# Designing a nanobody against an AraC effector-binding domain protein

The target is an AraC effector-binding domain-containing protein from Bacillaceae.

Target sequence: MSPNIIKKESFHLIGYSLPTNLHDEEEREVINQSIMQLKSVEGEIPNKVRDDILVLQIYPQMEQFNPFIKKERLIIGFEVSKLDQIPQNTNLYTIEENMYVKCKHRGNRTDIYKTYDYLYNNWLHQNRCVPLGYDMEVWNKNGESNICIAVNKIS

Starting nanobody, numbered sequentially like the target: QVQLQESGGGLVQAGGSLRLSCAASGSTSSIIAMGWYRQAPGKEREQVAGITRAGIALYADSVKGRFTISRDNDTVYLQMNSLKPEDTAVYYCAAKVFDVEEGVILAKYWGQGTQVTVSS

This is the structural model for those sequences.
Amino acid sequence: MSPNIIKKESFHLIGYSLPTNLHDEEEREVINQSIMQLKSVEGEIPNKVRDDILVLQIYPQMEQFNPFIKKERLIIGFEVSKLDQIPQNTNLYTIEENMYVKCKHRGNRTDIYKTYDYLYNNWLHQNRCVPLGYDMEVWNKNGESNICIAVNKIS
Amino acid sequence: QVQLQESGGGLVQAGGSLRLSCAASGSTSSIIAMGWYRQAPGKEREQVAGITRAGIALYADSVKGRFTISRDNDTVYLQMNSLKPEDTAVYYCAAKVFDVEEGVILAKYWGQGTQVTVSS
């Protein structure tokens, strides 16, 4: 799959910031509950850009990217094109304009760590991109995921 | 909520050196990157150098080999060597932060700027 560099204007998410410092099984349960809750209020979210859930992952500081490292923060939500009334018990997040390396992951979701490892530890270096410490994952209905890694590009 | 304070600007002859510093205060644990931008009169602000939390540095081609960015805790430095008249500009410190409690990802904070003037 061929990664490419895109620029994405500032945009908004309506959703939740997930708790940190959980054991793996607790994290999975909280993620599942948060997705279910987000879907339960989906009809109250105006101006959605897509029906897919976006997962923003913020990583702790590390010397070399490790795809199994525990995330410092997870934010899940729906992208919206403009701000209107949002559901109670949801939060608004604004992601400022930035450049991303976009790549589609095909195949089994349990293998997505291989795509992250390739992008962070190989492709970015070869293409003079410096990761900023977060990425976004779009969960498509057809089982594919789009990965967008926030970067600063060295000219 | 991050505040940035620059220092170290001034007047220098071509070929000379200056060292800029920028001290960050406030919610500094949320800073993911710091850097330096410059703006000459009548031109757009451009990034000169940046450094991540992990210490990865980047540079504009126009300054590569002459400028060095470094970081000590919440203070970032720009060592500027072999200065040229075209380096004359107001230099701004910037910080990118994850301000999740305020609902802003990749918020950008700026210092007030410090003038660098390189005479021929």
């Amino acid at each position: 799959m061929s990664p490419n560099i895109i620029k994405k204007e500032s945009f908004h998410l309506i959703g939740y910031s997930l708790p940190t410092n959980l054991h793996d099984e607790e994290e999975r349960e909280v993620i599942n509950q948060s997705i279910m809750q987000l879907k339960s209020v989906e009809g109250e979210i105006p101006n959605k850009v897509r029906d897919d859930i976006l997962v923003l992952q913020i990583y702790p500081q590390m010397e070399q990217f490790n795809p199994f490292i525990k995330k410092e923060r997870l934010i899940i939500g729906f992208e919206v094109s403009k701000l209107d009334q949002i559901p109670q018990n949801t939060n608004l997040y604004t992601i400022e304009e930035n450049m991303y390396v976009k790549c589609k992951h095909r195949g089994n979701r349990t293998d997505i760590y291989k795509t992250y490892d390739y992008l962070y530890n190989n492709w970015l270096h070869q293409n003079r991109c410096v990761p900023l410490g977060y990425d976004m994952e779009v969960w498509n209905k057809n089982g594919e995921s789009n990965i967008c890694i926030a970067v600063n590009k060295i000219s | 909520q991050v505040q940035l304070q620059e220092s170290g600007g001034g007047l220098v002859q071509a070929g000379g050196s200056l060292r800029l510093s920028c001290a960050a205060s406030g919610s500094t644990s949320s800073i993911i990157a710091m850097g330096w931008y410059r703006q000459a009169p009548g031109k757009e602000r451009e990034q000169v150098a940046g450094i991540t939390r992990a210490g990865i540095a980047l540079y504009a081609d126009s300054v590569k080999g002459r400028f060095t960015i470094s970081r000590d805790n919440d203070t970032v430095y720009l060592q500027m060597n072999s200065l040229k008249p075209e380096d004359t500009a107001v230099y701004y410190c910037a910080a990118k932060v994850f301000d999740v409690e305020e609902g802003v990802i990749l918020a950008k904070y700026w210092g007030q700027g410090t003038q660098v003037t390189v005479s021929s």

All structures and outcomes here come from computation, and none was measured in an experiment.

## 1. L58A/L106V

What happens when two binder leucines shrink? L58, in CDR2, rests against target V130, N152 and I154, while L106, in CDR3, lies against target N98, L132 and Y134.

The result is a large predicted loss, with no reliable placement of the binder. Shorter side chains probably leave gaps at both patches. The starting design remains the current lead.

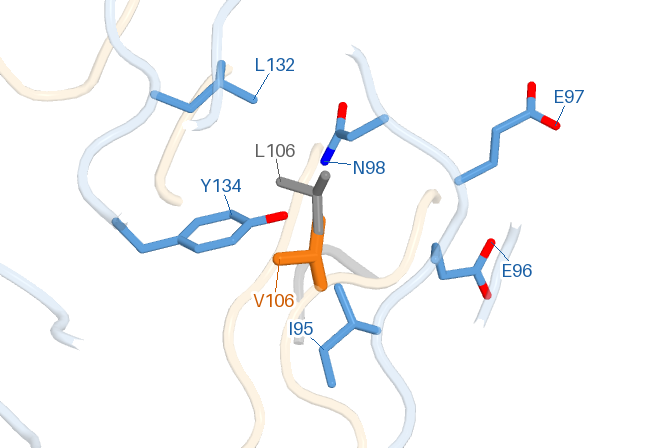
L106V near target N98, L132 and Y134, with the old side chain gray, the new one orange and target residues blue. Throughout, dashed lines are the polar contacts of just the one model drawn; some don't hold up in repeat predictions, and the text doesn't count them.

## 2. V104A/L106E

Can CDR3 take a smaller residue and a negative charge? Binder V104 only grazes target T94 and E96, whereas L106 sits snugly against the target.

The pair is expected to hurt badly, and the binding mode becomes uncertain. Glutamate may be costly to bury beside the target's nonpolar L132 and aromatic Y134.

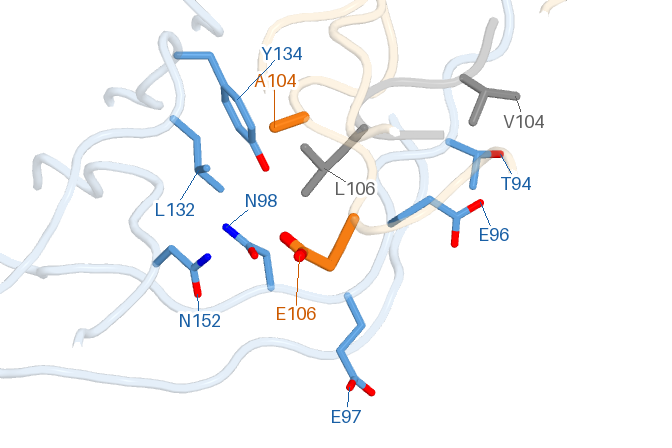
V104A/L106E overlaid on the earlier pose, near target T94, E96, L132 and Y134.

## 3. A54N/F98W

Is there room for larger side chains? Binder A54, in CDR2, brushes target Q61 and M62, and F98, in CDR3, packs against target I58, G133 and Y134.

A steep loss is predicted, without a dependable model of the complex. Tryptophan's double ring may crowd its site, though the polar asparagine could also contribute.

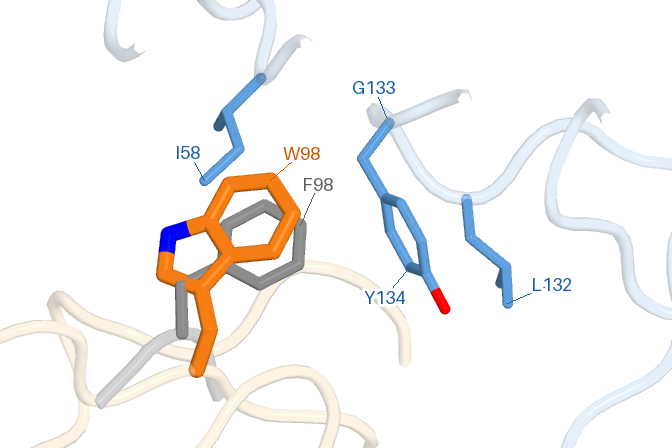
F98W beside target I58, G133 and Y134.

## 4. I105H/L106R

Could polar residues replace two hydrophobic neighbors in CDR3? Next to L106, binder I105 nestles among target L56, I75, I95 and Y134, and its backbone hydrogen-bonds to target T94 and E96.

These mutations are expected to hurt severely, and no convincing complex emerges. Histidine and arginine would likely give up water without finding enough polar partners in return.

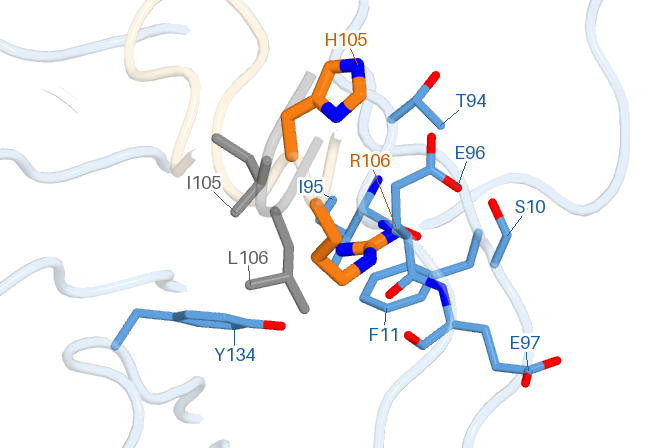
I105H/L106R overlaid on the earlier pose, near target T94, I95, E96 and Y134.

## 5. G103S/L106V

What if a CDR3 glycine gains a side chain while L106 becomes valine? Binder G103 makes a backbone hydrogen bond with target T94.

The predicted loss is large, and the binder's position is unresolved. Glycine may permit a bend that serine resists, but L106V also appeared in design 1 and could explain both losses.

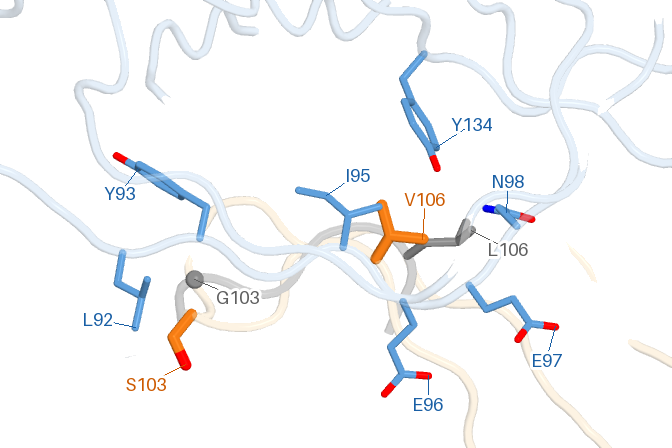
G103S/L106V near target L92, Y93, I95 and Y134.

## 6. T52I/I105P

How does the binder respond to isoleucine in CDR2 and proline in CDR3? Its T52 lightly touches target V130 and P131, while I105 engages the target through both side chain and backbone.

A major loss is predicted, with no trustworthy docking arrangement. Proline lacks a backbone NH and restricts the chain, so it plausibly disrupts pairing with target T94 and E96.

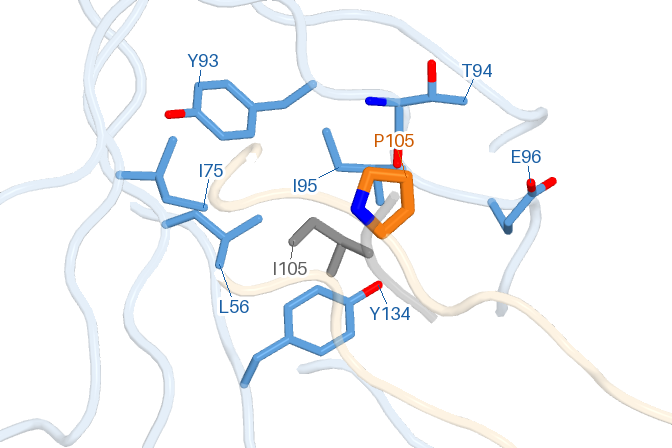
I105P overlaid on the earlier pose, near target L56, T94, E96 and Y134.

## 7. A54V/G103E

What about valine at binder A54, which skims target Q61 and M62, together with glutamate at G103, which bonds to the backbone of target T94?

This combination is expected to hurt greatly and leaves the interface undefined. Both replacements of G103 have now accompanied losses, suggesting that the loop needs glycine's flexibility or small size.

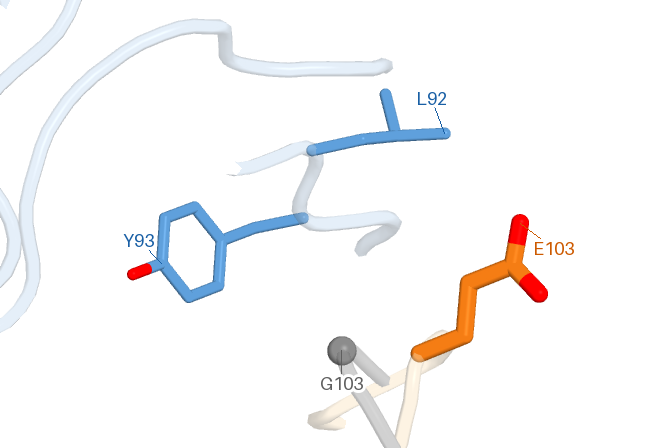
G103E beside target L92 and Y93.

## 8. R53K/F98Y

Are conservative mutations interchangeable with the originals? Binder R53, in CDR2, forms a salt bridge with target E72, hydrogen-bonds to the backbone of target Y59, and both packs against and hydrogen-bonds to target Q61. Binder F98 presses its ring against the target.

Here they bring a large predicted loss, and the complex cannot be modelled with confidence. Lysine keeps the charge but has less reach, while tyrosine adds a hydroxyl that may not fit.

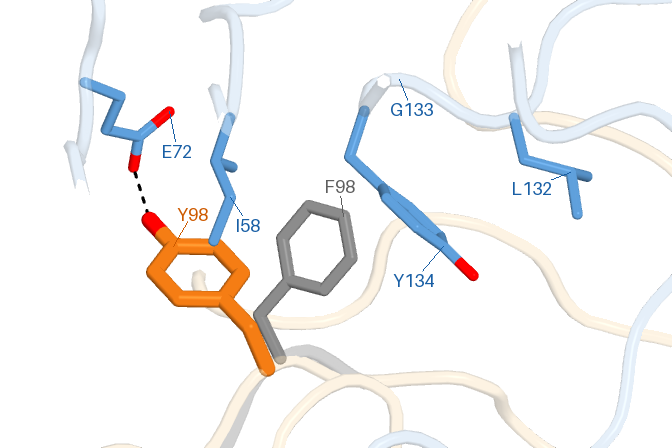
F98Y near target I58, E72, G133 and Y134.

## 9. I56R/F98Y

How does the same tyrosine fare with a different partner? This time binder I56, a CDR2 residue resting on target V130, becomes arginine.

Again the mutations are expected to hurt badly, with no clear binding mode. The shared tyrosine is a suspect, although placing a charge against a target valine is also chemically unfavorable.

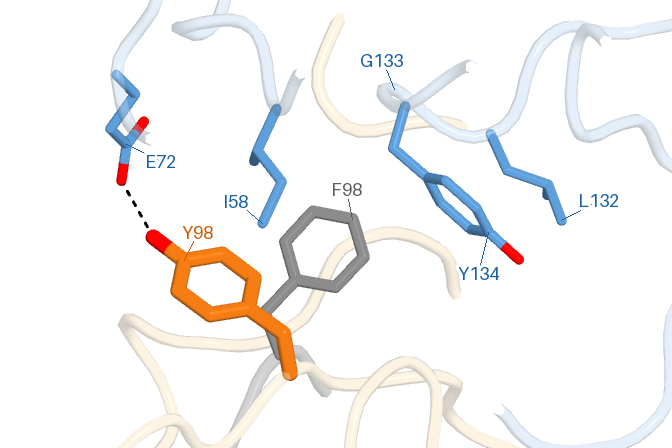
F98Y among target I58, L132, G133 and Y134.

## 10. F98I/I105Y

Can an aromatic ring move from one CDR3 site to another? Binder F98, against target I58, becomes isoleucine, and I105, among target L56, I75 and I95, becomes tyrosine.

The predicted loss is severe, and the binder finds no well-supported position. Tyrosine may be too bulky at 105, and isoleucine, which branches close to the backbone, may be awkward at 98.

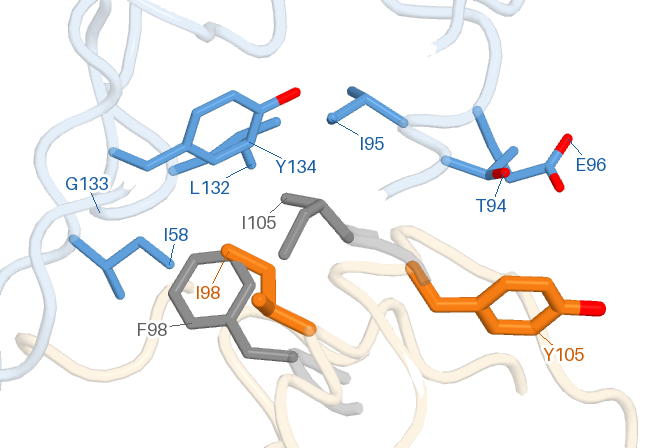
F98I/I105Y near target I58, I95, L132 and Y134.

## 11. A54V/V104A

What happens when two peripheral binder residues trade sizes? A54 makes only glancing contact with target Q61 and M62, as V104 does with target T94 and E96.

This is a predicted gain, and the design becomes the current lead, carrying both mutations forward. Binder V54 now packs against target Q61 and M62, A104 just grazes target T94, and I105 loses its contact with target I75. Valine's added nonpolar surface at 54 is the likely benefit, though neither mutation is tested alone. It also makes G103E the likelier cause of the loss in design 7.

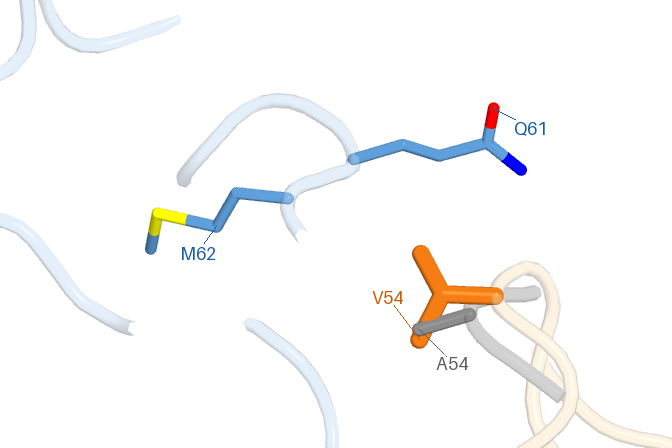
A54V beside target Q61 and M62.

## 12. V54G/K96Y

Can the current lead exchange bulk in CDR2 for bulk in CDR3? Binder V54 leans on target Q61 and M62, while K96 lightly touches target N98, L132 and N152.

The exchange is expected to hurt considerably, leaving no credible pose, and the current lead stays. Glycine removes the side chain that supplied the new packing, and tyrosine may not fit where flexible lysine does.

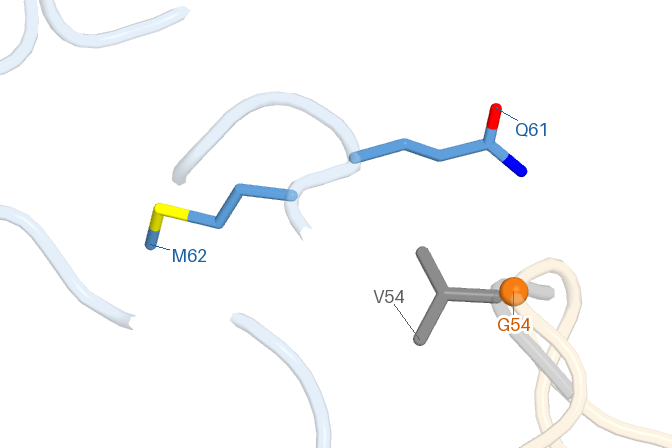
V54G overlaid on the earlier pose, beside target Q61 and M62.

## 13. T52V/Y59P

Are light contacts in CDR2 free to vary? Binder T52 brushes target V130 and P131, and Y59 brushes target R128 and I154.

These mutations give a large predicted loss and an uncertain complex. Such faint contacts do not explain it. Proline may instead distort the binder's own strand next to L58.

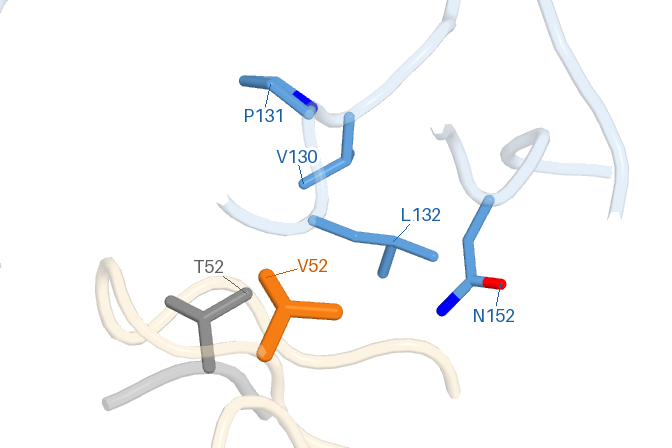
T52V near target V130, P131, L132 and N152.

## 14. F98L/A104V

What if binder F98 becomes leucine and position 104 returns to valine? In the current lead, F98 packs against target I58 and Y134, and A104 skims target T94.

The pair is expected to help greatly, and this design becomes the current lead. Binder L98 keeps only the contact with target I58, and V104 still just grazes target T94. Elsewhere, binder K96 gains a hydrogen bond to target N98 and packing against L132, and binder I105 gains contact with target L56. Binder V100 loses target I75, and I105 loses its backbone bond to target E96.

Leucine may let CDR3 settle differently, being smaller than the aromatic residues and branched farther out than isoleucine. The two mutations are not separated, but alanine at 104 is evidently dispensable.

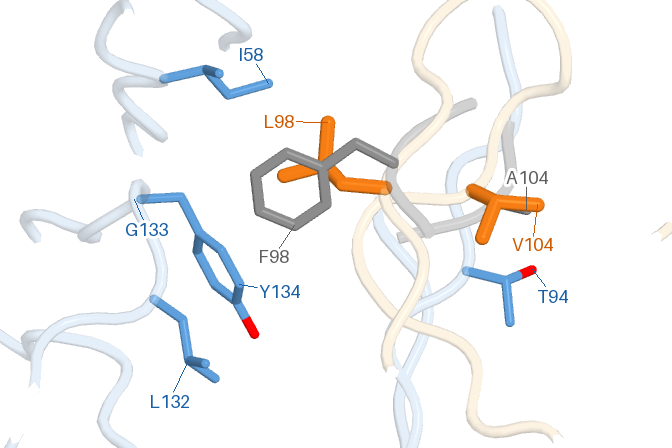
F98L/A104V near target I58, T94, L132 and Y134.

## 15. I105L/L106I

Can neighboring isomers swap places? In the current lead, binder I105 packs against target L56, Y93, I95 and Y134, and L106 against target I95, N98 and Y134. Both backbones hydrogen-bond to target T94, and that of L106 also to E96.

A large loss is predicted, with no dependable pose. Size and hydrophobicity are unchanged, so the position of each branch probably matters.

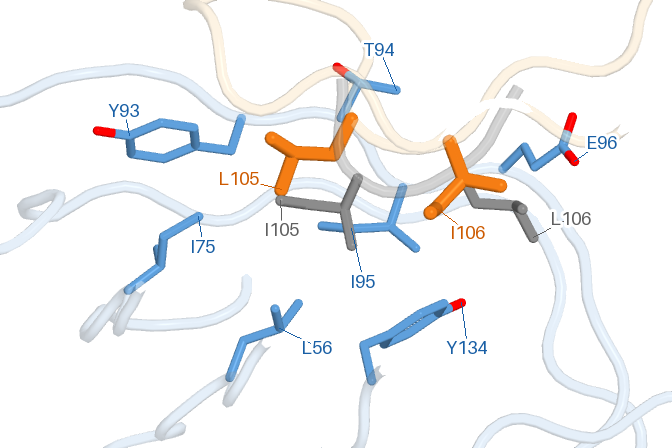
I105L/L106I near target L56, Y93, I95 and Y134.

## 16. Y59W/L106R

Would a larger ring in CDR2 and a positive charge in CDR3 suit the interface? Binder Y59 now hydrogen-bonds through its backbone to target R128, and L106 lies against target I95 and Y134.

The mutations are expected to hurt severely, and the binder cannot be placed reliably. Tryptophan could keep a backbone bond, so arginine on a largely nonpolar patch seems the likelier problem.

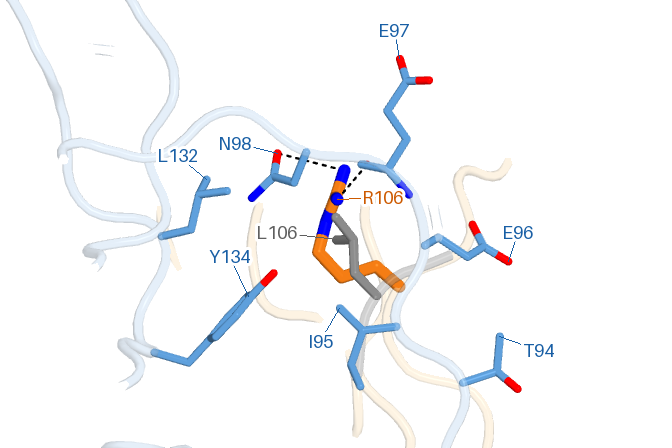
L106R near target I95, N98, L132 and Y134.

## 17. E101P/L106R

What if that arginine comes with a proline in CDR3? Binder E101, which the proline replaces, forms a salt bridge with target R73.

This too is a large predicted loss, without a well-defined interface. Proline cannot make the salt bridge and may strain the loop, but the recurring L106R could be enough to explain the result.

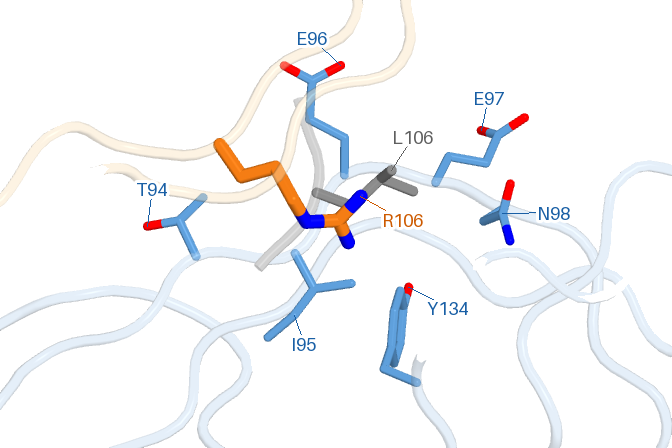
L106R overlaid on the earlier pose, near target I95, E96, N98 and Y134.

## 18. Y59R/I105D

How do two new charges fare? Binder Y59 bonds through its backbone to target R128, and I105 sits among target L56, Y93, I95 and Y134.

They are expected to hurt badly, and the modelled complex is unreliable. Aspartate would probably bury a charge in a hydrophobic site, while arginine may repel target R128.

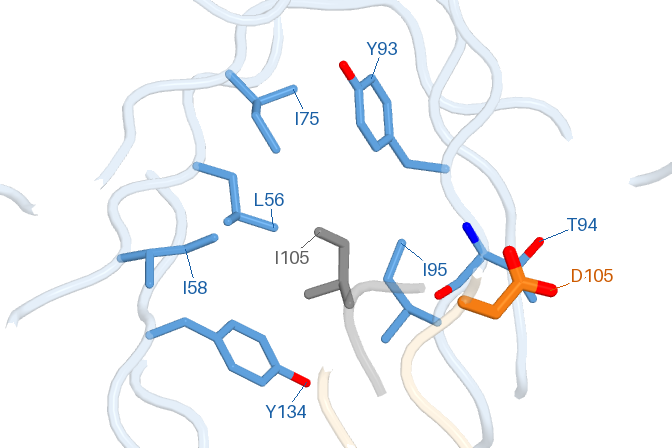
I105D overlaid on the earlier pose, near target L56, Y93, I95 and Y134.

## What this target wants from a binder

Design 14 is the best overall. It differs from the start by A54V/F98L, with a large predicted gain and a confidently modelled interface.

Final sequence: QVQLQESGGGLVQAGGSLRLSCAASGSTSSIIAMGWYRQAPGKEREQVAGITRVGIALYADSVKGRFTISRDNDTVYLQMNSLKPEDTAVYYCAAKVLDVEEGVILAKYWGQGTQVTVSS

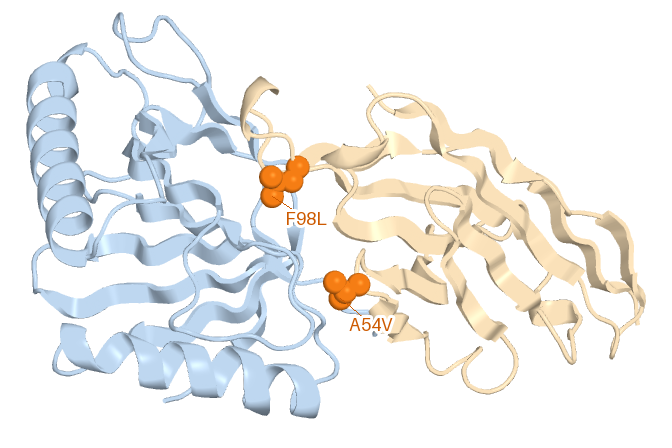
The final complex, with the target pale blue, the binder pale orange and side chains that differ from the start as orange spheres.

The predictions favor a CDR3 that pairs its backbone with target T94 and E96, using binder G103, I105 and L106. They favor isoleucine at 105 and leucine at 106 against the patch around target I95 and Y134, and leucine at 98 against target I58. In CDR2, they favor valine at 54 near target Q61 and M62, with nonpolar I56 and L58 covering target V130.

Polar binder residues complete the modelled interface. K96 hydrogen-bonds to target N98 and K108 to target E96 and E97, while E101 and framework D61 form salt bridges with target R73 and R128, respectively.

Because mutations came in pairs, individual blame remains an inference. The predictions nevertheless argue against charges or altered branching at binder 105 and 106, larger rings at 98, replacing G103, and prolines at 59, 101 or 105.